# Designing a nanobody against an OmpA-like domain

The target was a bacterial OmpA-like domain-containing protein.

Target sequence: MGVIRQISQVLQQESGMNLKIVGHTDADGSDENNLALSQKRAEAVKNALVSVYGIDANRLRAEGKGETEPVADNTTTDGKAQNRRVEFIKI

Starting nanobody, numbered sequentially along the chain: QVQLQESGGGLVQAGGSLRLSCAASGSFSSLNYMGWYRQAPGKQRELVAVIINRITIIADSVKGRFTISRDNAKNTVYLQMDSLRPEDTAVYYCNAQSQGRRSDSYWGQGTQVTVSS

Structure prediction before any mutation:
Amino acid sequence: MGVIRQISQVLQQESGMNLKIVGHTDADGSDENNLALSQKRAEAVKNALVSVYGIDANRLRAEGKGETEPVADNTTTDGKAQNRRVEFIKI
Amino acid sequence: QVQLQESGGGLVQAGGSLRLSCAASGSFSSLNYMGWYRQAPGKQRELVAVIINRITIIADSVKGRFTISRDNAKNTVYLQMDSLRPEDTAVYYCNAQSQGRRSDSYWGQGTQVTVSS
Repeated sequence: MGVIRQISQVLQQESGMNLKIVGHTDADGSDENNLALSQKRAEAVKNALVSVYGIDANRLRAEGKGETEPVADNTTTDGKAQNRRVEFIKI
Repeated sequence: QVQLQESGGGLVQAGGSLRLSCAASGSFSSLNYMGWYRQAPGKQRELVAVIINRITIIADSVKGRFTISRDNAKNTVYLQMDSLRPEDTAVYYCNAQSQGRRSDSYWGQGTQVTVSS
């Protein structure tokens, strides 16, 4: 909950800012399952920002990208851990 | 109190790269929020990229071109700016915020980035 609280503080501080929340997975598992998992993760973050911190839902988009946008090596444990992430993009 | 010293700005041709640095010094207990804002002439200051603990917020307009990183040992945040465009021309400001009993926001003096076409 520390992550979501910190993001909510930025959104309250920057009242005109809209945010895209993007979920990602590593490359383990099927593309279809990873897409669904990443979408669910992003939606959970959005829902918490709305329900717990009162952020207007219209300021938030949730999107899953599955394993399609890696930032590290999916053949290593550390690389996979880096790829399992949520990104926040100011839009 | 916290002082922020920015460096790395300058004039560059479109398509070029710059690396901005911002070093924090002084007395602080926790600077969990560090990052970069920019202000172009006639525009409001806007968030470019920030790191909050391990979380990054990045502006869509620079995603894929700019990378924020932090060296905790040096209390320094960096902005690697690649594939620069004339619309990236602005004064870039370092911002740091403390979390604790008292929330304070600290700003650098700004460093000019000018991208010629």

All structures and effects on binding here came from computational prediction, and none was measured.

## CDR2 and its neighbours

In step 1, I58L was predicted to render the binder far less potent than the starting design. Leu58, like Ile58, formed backbone hydrogen bonds with the target's strand residues Phe88 and Lys90. The binder's Ala59 lost contact with Lys90, while its Lys63 gained a salt bridge to target Glu69. These shifts did not clearly explain so large a loss.

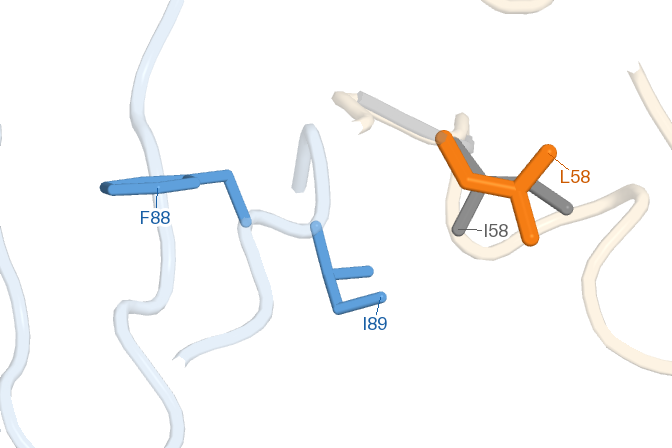
I58L near target Phe88 and Ile89, with the old side chain gray, the new one orange and target residues blue. The close-ups each come from a single predicted structure, whose polar contacts are dashed; only those that persist from model to model count as bonds in the text.

With the start still the baseline, I57A in step 2 sharply lowered predicted affinity. Ile57 had nestled against the target's Ile7, Val10 and Phe88, a hydrophobic patch spanning helix and strand. The variant could not be placed reliably, probably because alanine was too small to cover that patch.

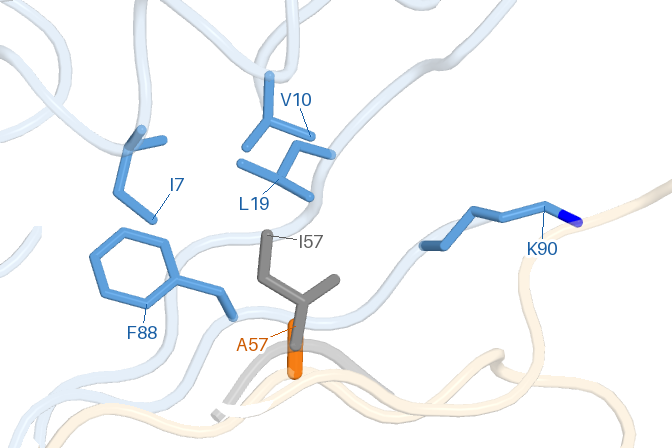
I57A laid onto the earlier pose, beside target Ile7, Val10, Leu19, Phe88 and Lys90.

Taking on Y33F+N53E+A59I in step 3 brought a large loss of modelled binding. Tyr33 in CDR1 had rested on target Val10, Asn53 had hydrogen-bonded to Gln6, and Ala59 had lain against Lys90. No dependable pose emerged, and no single mutation could be blamed.

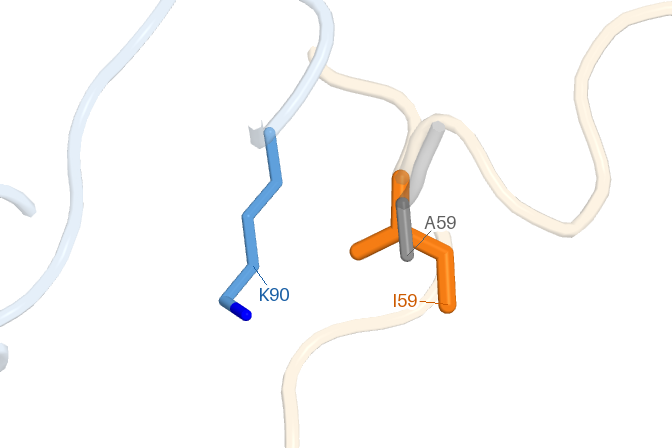
A59I beside target Lys90.

Under Y33F+I55L, step 4, computed affinity moved downward. Phe33 kept the contact with target Val10, and Leu55 added Ile7 to the Val3 and Phe88 that Ile55 had touched. The missing hydroxyl or the altered branching may have mattered, but the contacts did not explain the decline.

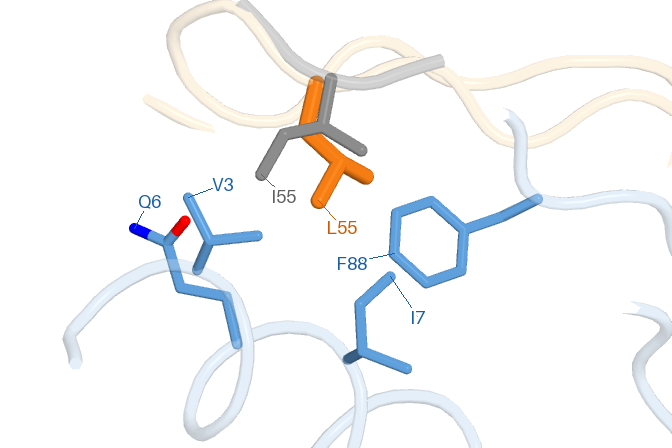
I55L among target Val3, Gln6, Ile7 and Phe88.

The binder bearing Y33F+I55P+I57V, step 5, fell far short of the start in predicted binding. Its position on the target was uncertain. Shrinking both isoleucines plausibly left the hydrophobic patch poorly covered, and proline may also have strained the loop.

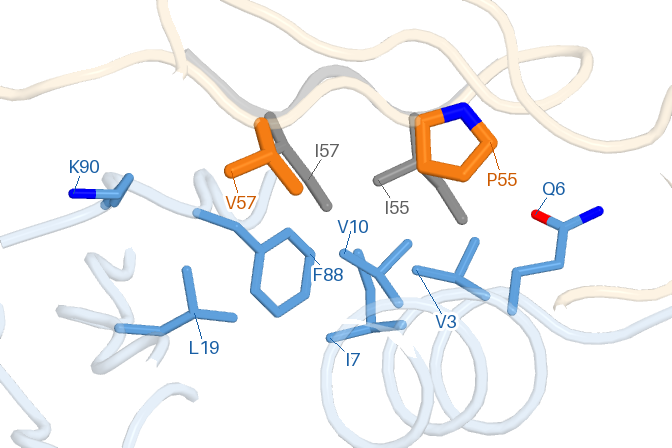
I57V and I55P near target Val3, Ile7, Val10 and Phe88.

In step 6, N53D+I58L was expected to make the binder much less potent, and its pose was unreliable. Aspartate lacks the amide that lets Asn53 donate a hydrogen bond to target Gln6. However, I58L had been costly alone, so the aspartate's share was unknown.

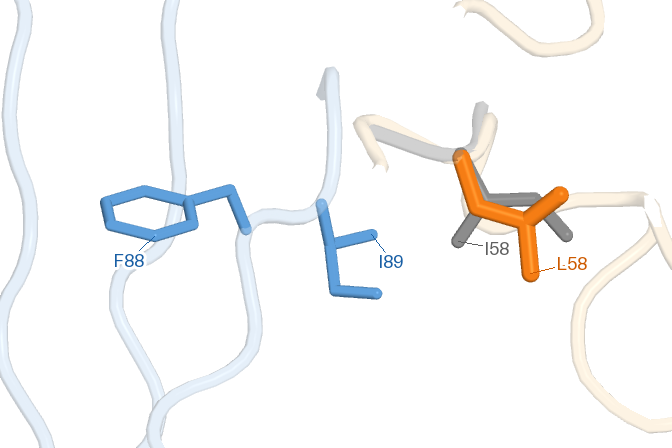
I58L beside target Phe88 and Ile89.

Against the same baseline, Y33W+I58V+A59V in step 7 greatly reduced computed affinity. It enlarged the side chains facing target Val10 and Lys90 and shortened the one at the strand pairing. Without a trustworthy pose, the cause stayed open.

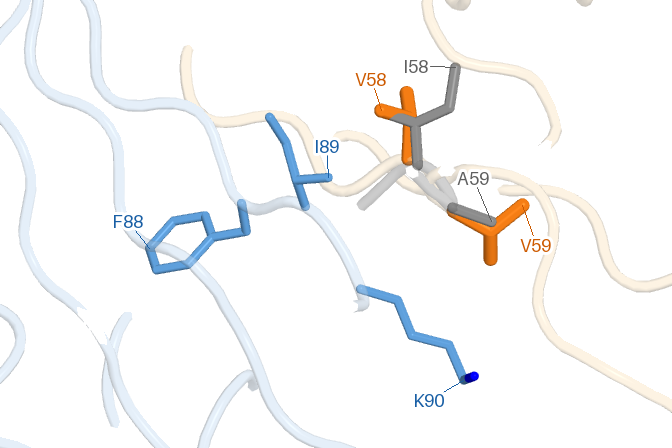
I58V and A59V along target Phe88, Ile89 and Lys90.

Adopting I52V in step 8 gave an improvement in predicted binding. Valine kept isoleucine's contact with target Gln6, and the binder's Asn53 now leaned against Gln6, its hydrogen-bond partner. Removing one carbon perhaps let the loop settle closer to the helix. This variant became the best design so far.

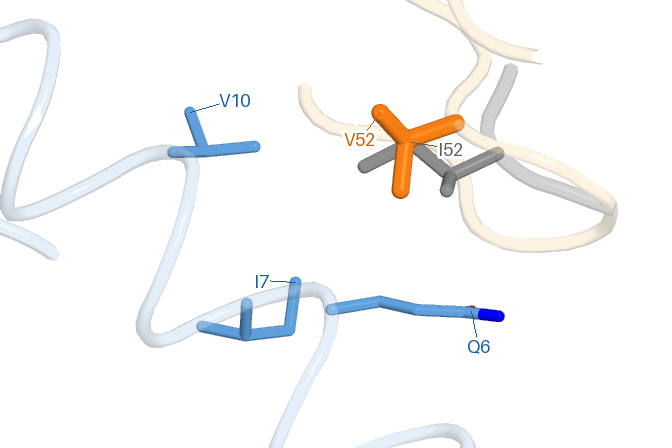
I52V near target Gln6, Ile7 and Val10.

## CDR3 and the target helix

Under T56V+Q99I, step 9, modelled affinity moved upward, and both mutations were kept. Position 56 only grazed target Phe88 before and after. Gln99 in CDR3 had made no lasting contact, whereas Ile99 lay against the helix at Gln9 and Gln13, whose side-chain carbons offer a nonpolar surface.

The binder's Gln97 gained a hydrogen bond to target Glu14 as Tyr37 lost its own. Binder Glu46 also lost its salt bridge to Lys90, and Val52 left Gln6. Ile99 was the likelier source of the gain, though it was not tested alone.

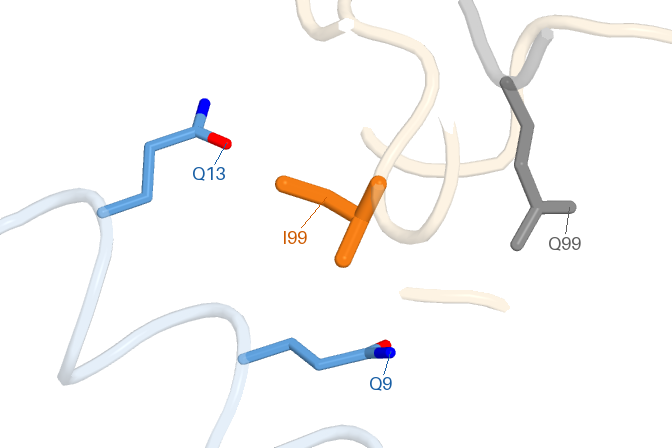
Q99I beside target Gln9 and Gln13, with the old binder laid onto the new pose.

The binder bearing Q97R+R102N, step 10, was predicted to perform much like the best design so far. Arg97 traded glutamine's hydrogen bonds to target Gln13 and Glu14 for a salt bridge with Glu14, perhaps an even exchange. Position 102 had no persistent contact in either form. Neither mutation was kept from this step.

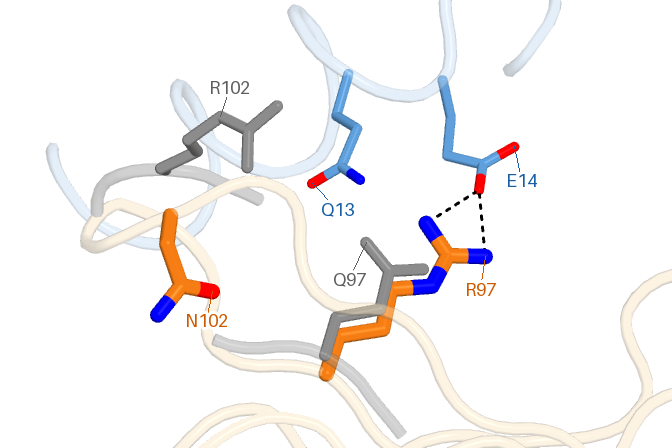
Q97R and R102N, shown with target Gln13 and Glu14.

In step 11, Q97R+G100S+S105N was predicted to render the binder more potent. This time Arg97 formed the salt bridge with target Glu14 while retaining the hydrogen bond to Gln13. Ser100 only brushed the helix, much as glycine had, and position 105 still made no regular contact.

Elsewhere in the binder, Tyr37 regained Glu14, Ser98 gained a backbone hydrogen bond to Gln13, and Ile99 reached Gln6. Serine, being less flexible than glycine, may have steadied the loop, but the credit belonged to the set. All three mutations were carried forward.

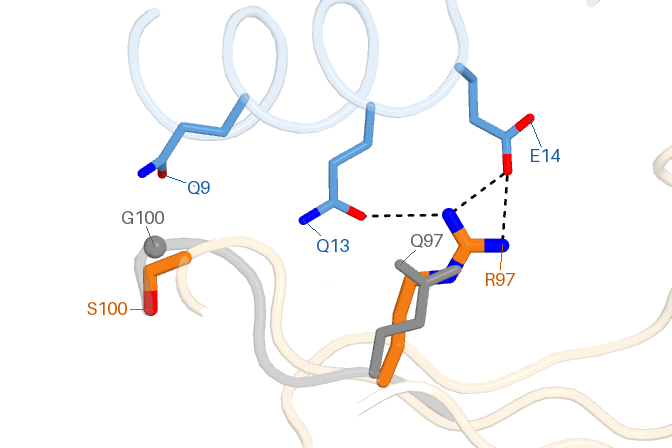
Q97R and G100S near target Gln9, Gln13 and Glu14.

With that design as the baseline, Y33D+N53D+S98K in step 12 lowered predicted affinity. Asp33 still touched target Val10, but Asp53 lost the hydrogen bond to Gln6, and Lys98 lost the backbone bond to Gln13. The binder's Asn32 picked up bonds to Gln6, while Val52 and Ile55 gave up helix contacts. A carboxylate beside nonpolar Val10 was probably also unfavorable.

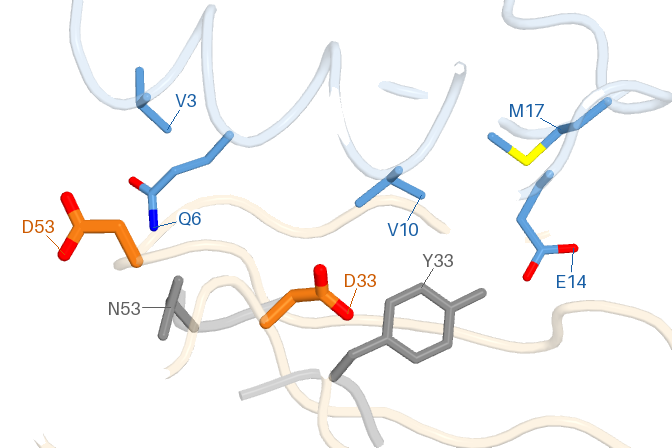
Y33D and N53D near target Val3, Gln6, Val10 and Glu14.

## Across the helix and strands

Taking on Y33T+I58R+A59V in step 13 meant a large loss of computed binding. Thr33 scarcely reached target Val10, and Val59, like alanine, only skimmed Lys90. Arg58 kept the backbone bond to Lys90 but lost the one to Phe88. Hydrogen bonds from the binder's Asn53 and Ser98 also disappeared. Despite new contacts elsewhere, the grip on both strand and helix seemed to loosen.

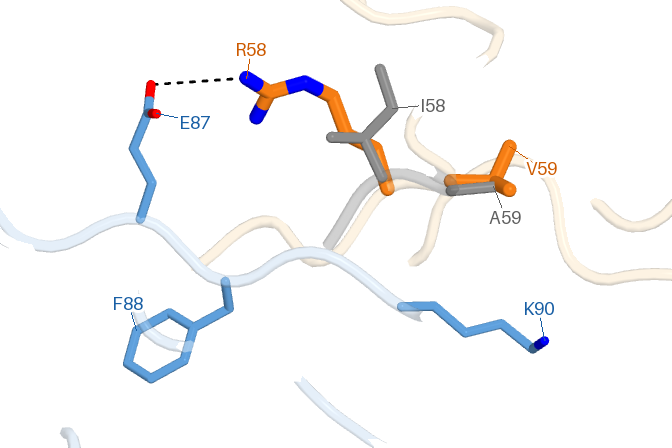
I58R and A59V along target Glu87, Phe88 and Lys90.

Under I57M, step 14, expected affinity moved downward. Ile57 had by then rested mainly on target Ile7, and methionine extended to Val10 and Leu19 as well. Since alanine had also fared poorly, the site apparently favored isoleucine's compact, branched shape over a smaller or a longer, more flexible one.

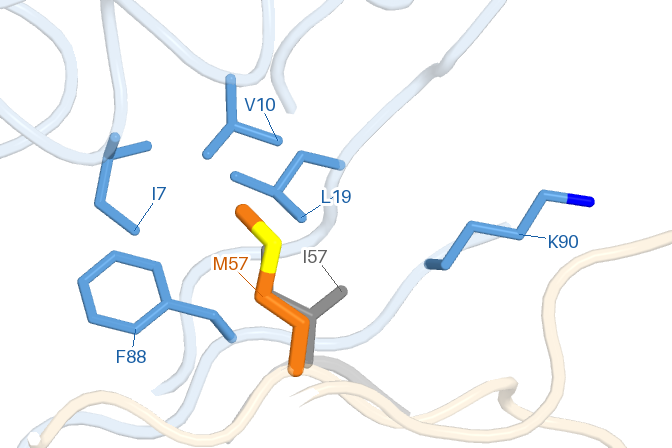
I57M among target Ile7, Val10, Leu19 and Phe88.

The binder bearing I55L+S98N+I99R, step 15, badly underperformed the best design so far in predicted binding. Leu55 held target Ile7 and Phe88 but let go of Val3 and Gln6. Asn98 and Arg99 lost their predecessors' hold on the helix, and the binder's Arg102 lost its contacts with Gln12 and Gln13. The release of this stretch of CDR3 plausibly accounted for much of the drop.

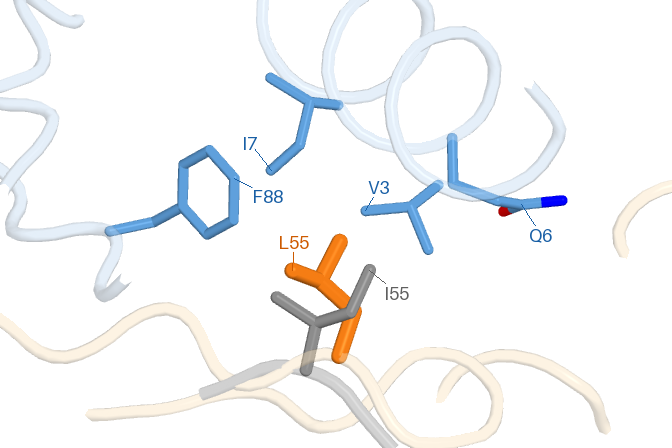
I55L near target Val3, Gln6, Ile7 and Phe88.

In step 16, V52M+I57F was predicted to leave the binder far less potent. Met52 spread from target Val10 to Gln6 and Ile7, and Phe57 spread from Ile7 to Val10, Leu19 and Phe88. Meanwhile, the binder's Asn53 and Ile55 no longer pressed against Gln6, and Ser98 lost its bond to Gln13. The added bulk may have nudged the neighbours out of place.

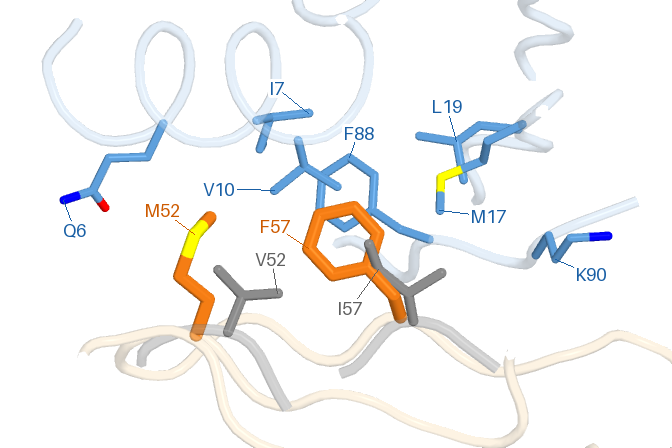
I57F and V52M among target Gln6, Ile7, Val10, Leu19 and Phe88.

Relative to the best design so far, Y33R+I55V+S100T in step 17 kept modelled affinity near baseline and was not adopted. Arg33 preserved the contact with target Val10 and added a hydrogen bond to Gln13 and a salt bridge to Glu14. Val55 lost Phe88, the binder's Asn53 lost Gln6, and Thr100 stayed as peripheral as serine. Gains and losses may have cancelled.

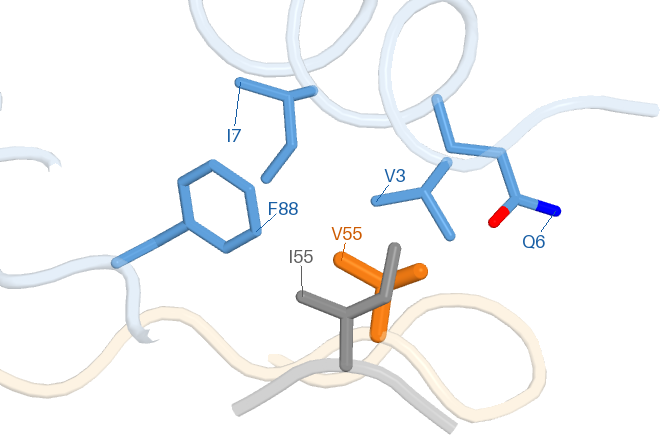
I55V near target Val3, Gln6, Ile7 and Phe88.

## The whole interface

The best design overall came from step 11 and carried I52V+T56V+Q97R+Q99I+G100S+S105N. It had a confidently modelled interface and was predicted to bind far better than the start.

Final sequence: QVQLQESGGGLVQAGGSLRLSCAASGSFSSLNYMGWYRQAPGKQRELVAVIVNRIVIIADSVKGRFTISRDNAKNTVYLQMDSLRPEDTAVYYCNARSISRRSDNYWGQGTQVTVSS

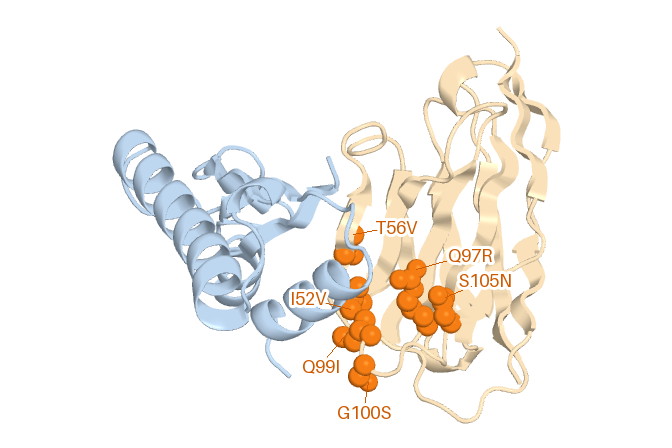
The final complex, with the target pale blue, the binder pale orange and side chains that differ from the start as orange spheres.

## What this target wants from a binder

At the target's hydrophobic patch of Val3, Ile7, Val10 and Phe88, the predictions favored medium, branched side chains: binder Val52, Ile55 and Ile57, with Tyr33 alongside. Shrinking or lengthening residue 57 was unfavorable, and touching more target residues did not guarantee better predicted binding.

Along the target's Phe88 to Lys90 strand, they favored backbone pairing through binder Ile58 and Asp60, supported by Leu47 against Lys90 and a salt bridge from Lys63 to Glu87. Even leucine was costly at 58. Larger residues at 59 appeared only in losing combinations, so alanine remained the safer choice.

On the helix's polar side, they favored binder Asn53 bonding to Gln6, nonpolar Ile99 against Gln6 and Gln9, and Ser98 and Arg102 holding Gln13. Just beyond, target Glu14 suited hydrogen-bond donors and positive charge, supplied by Tyr37 and Arg97. The predictions also argued against acidic residues at binder positions 33 and 53 and arginine at 99, although these were tested only alongside other mutations.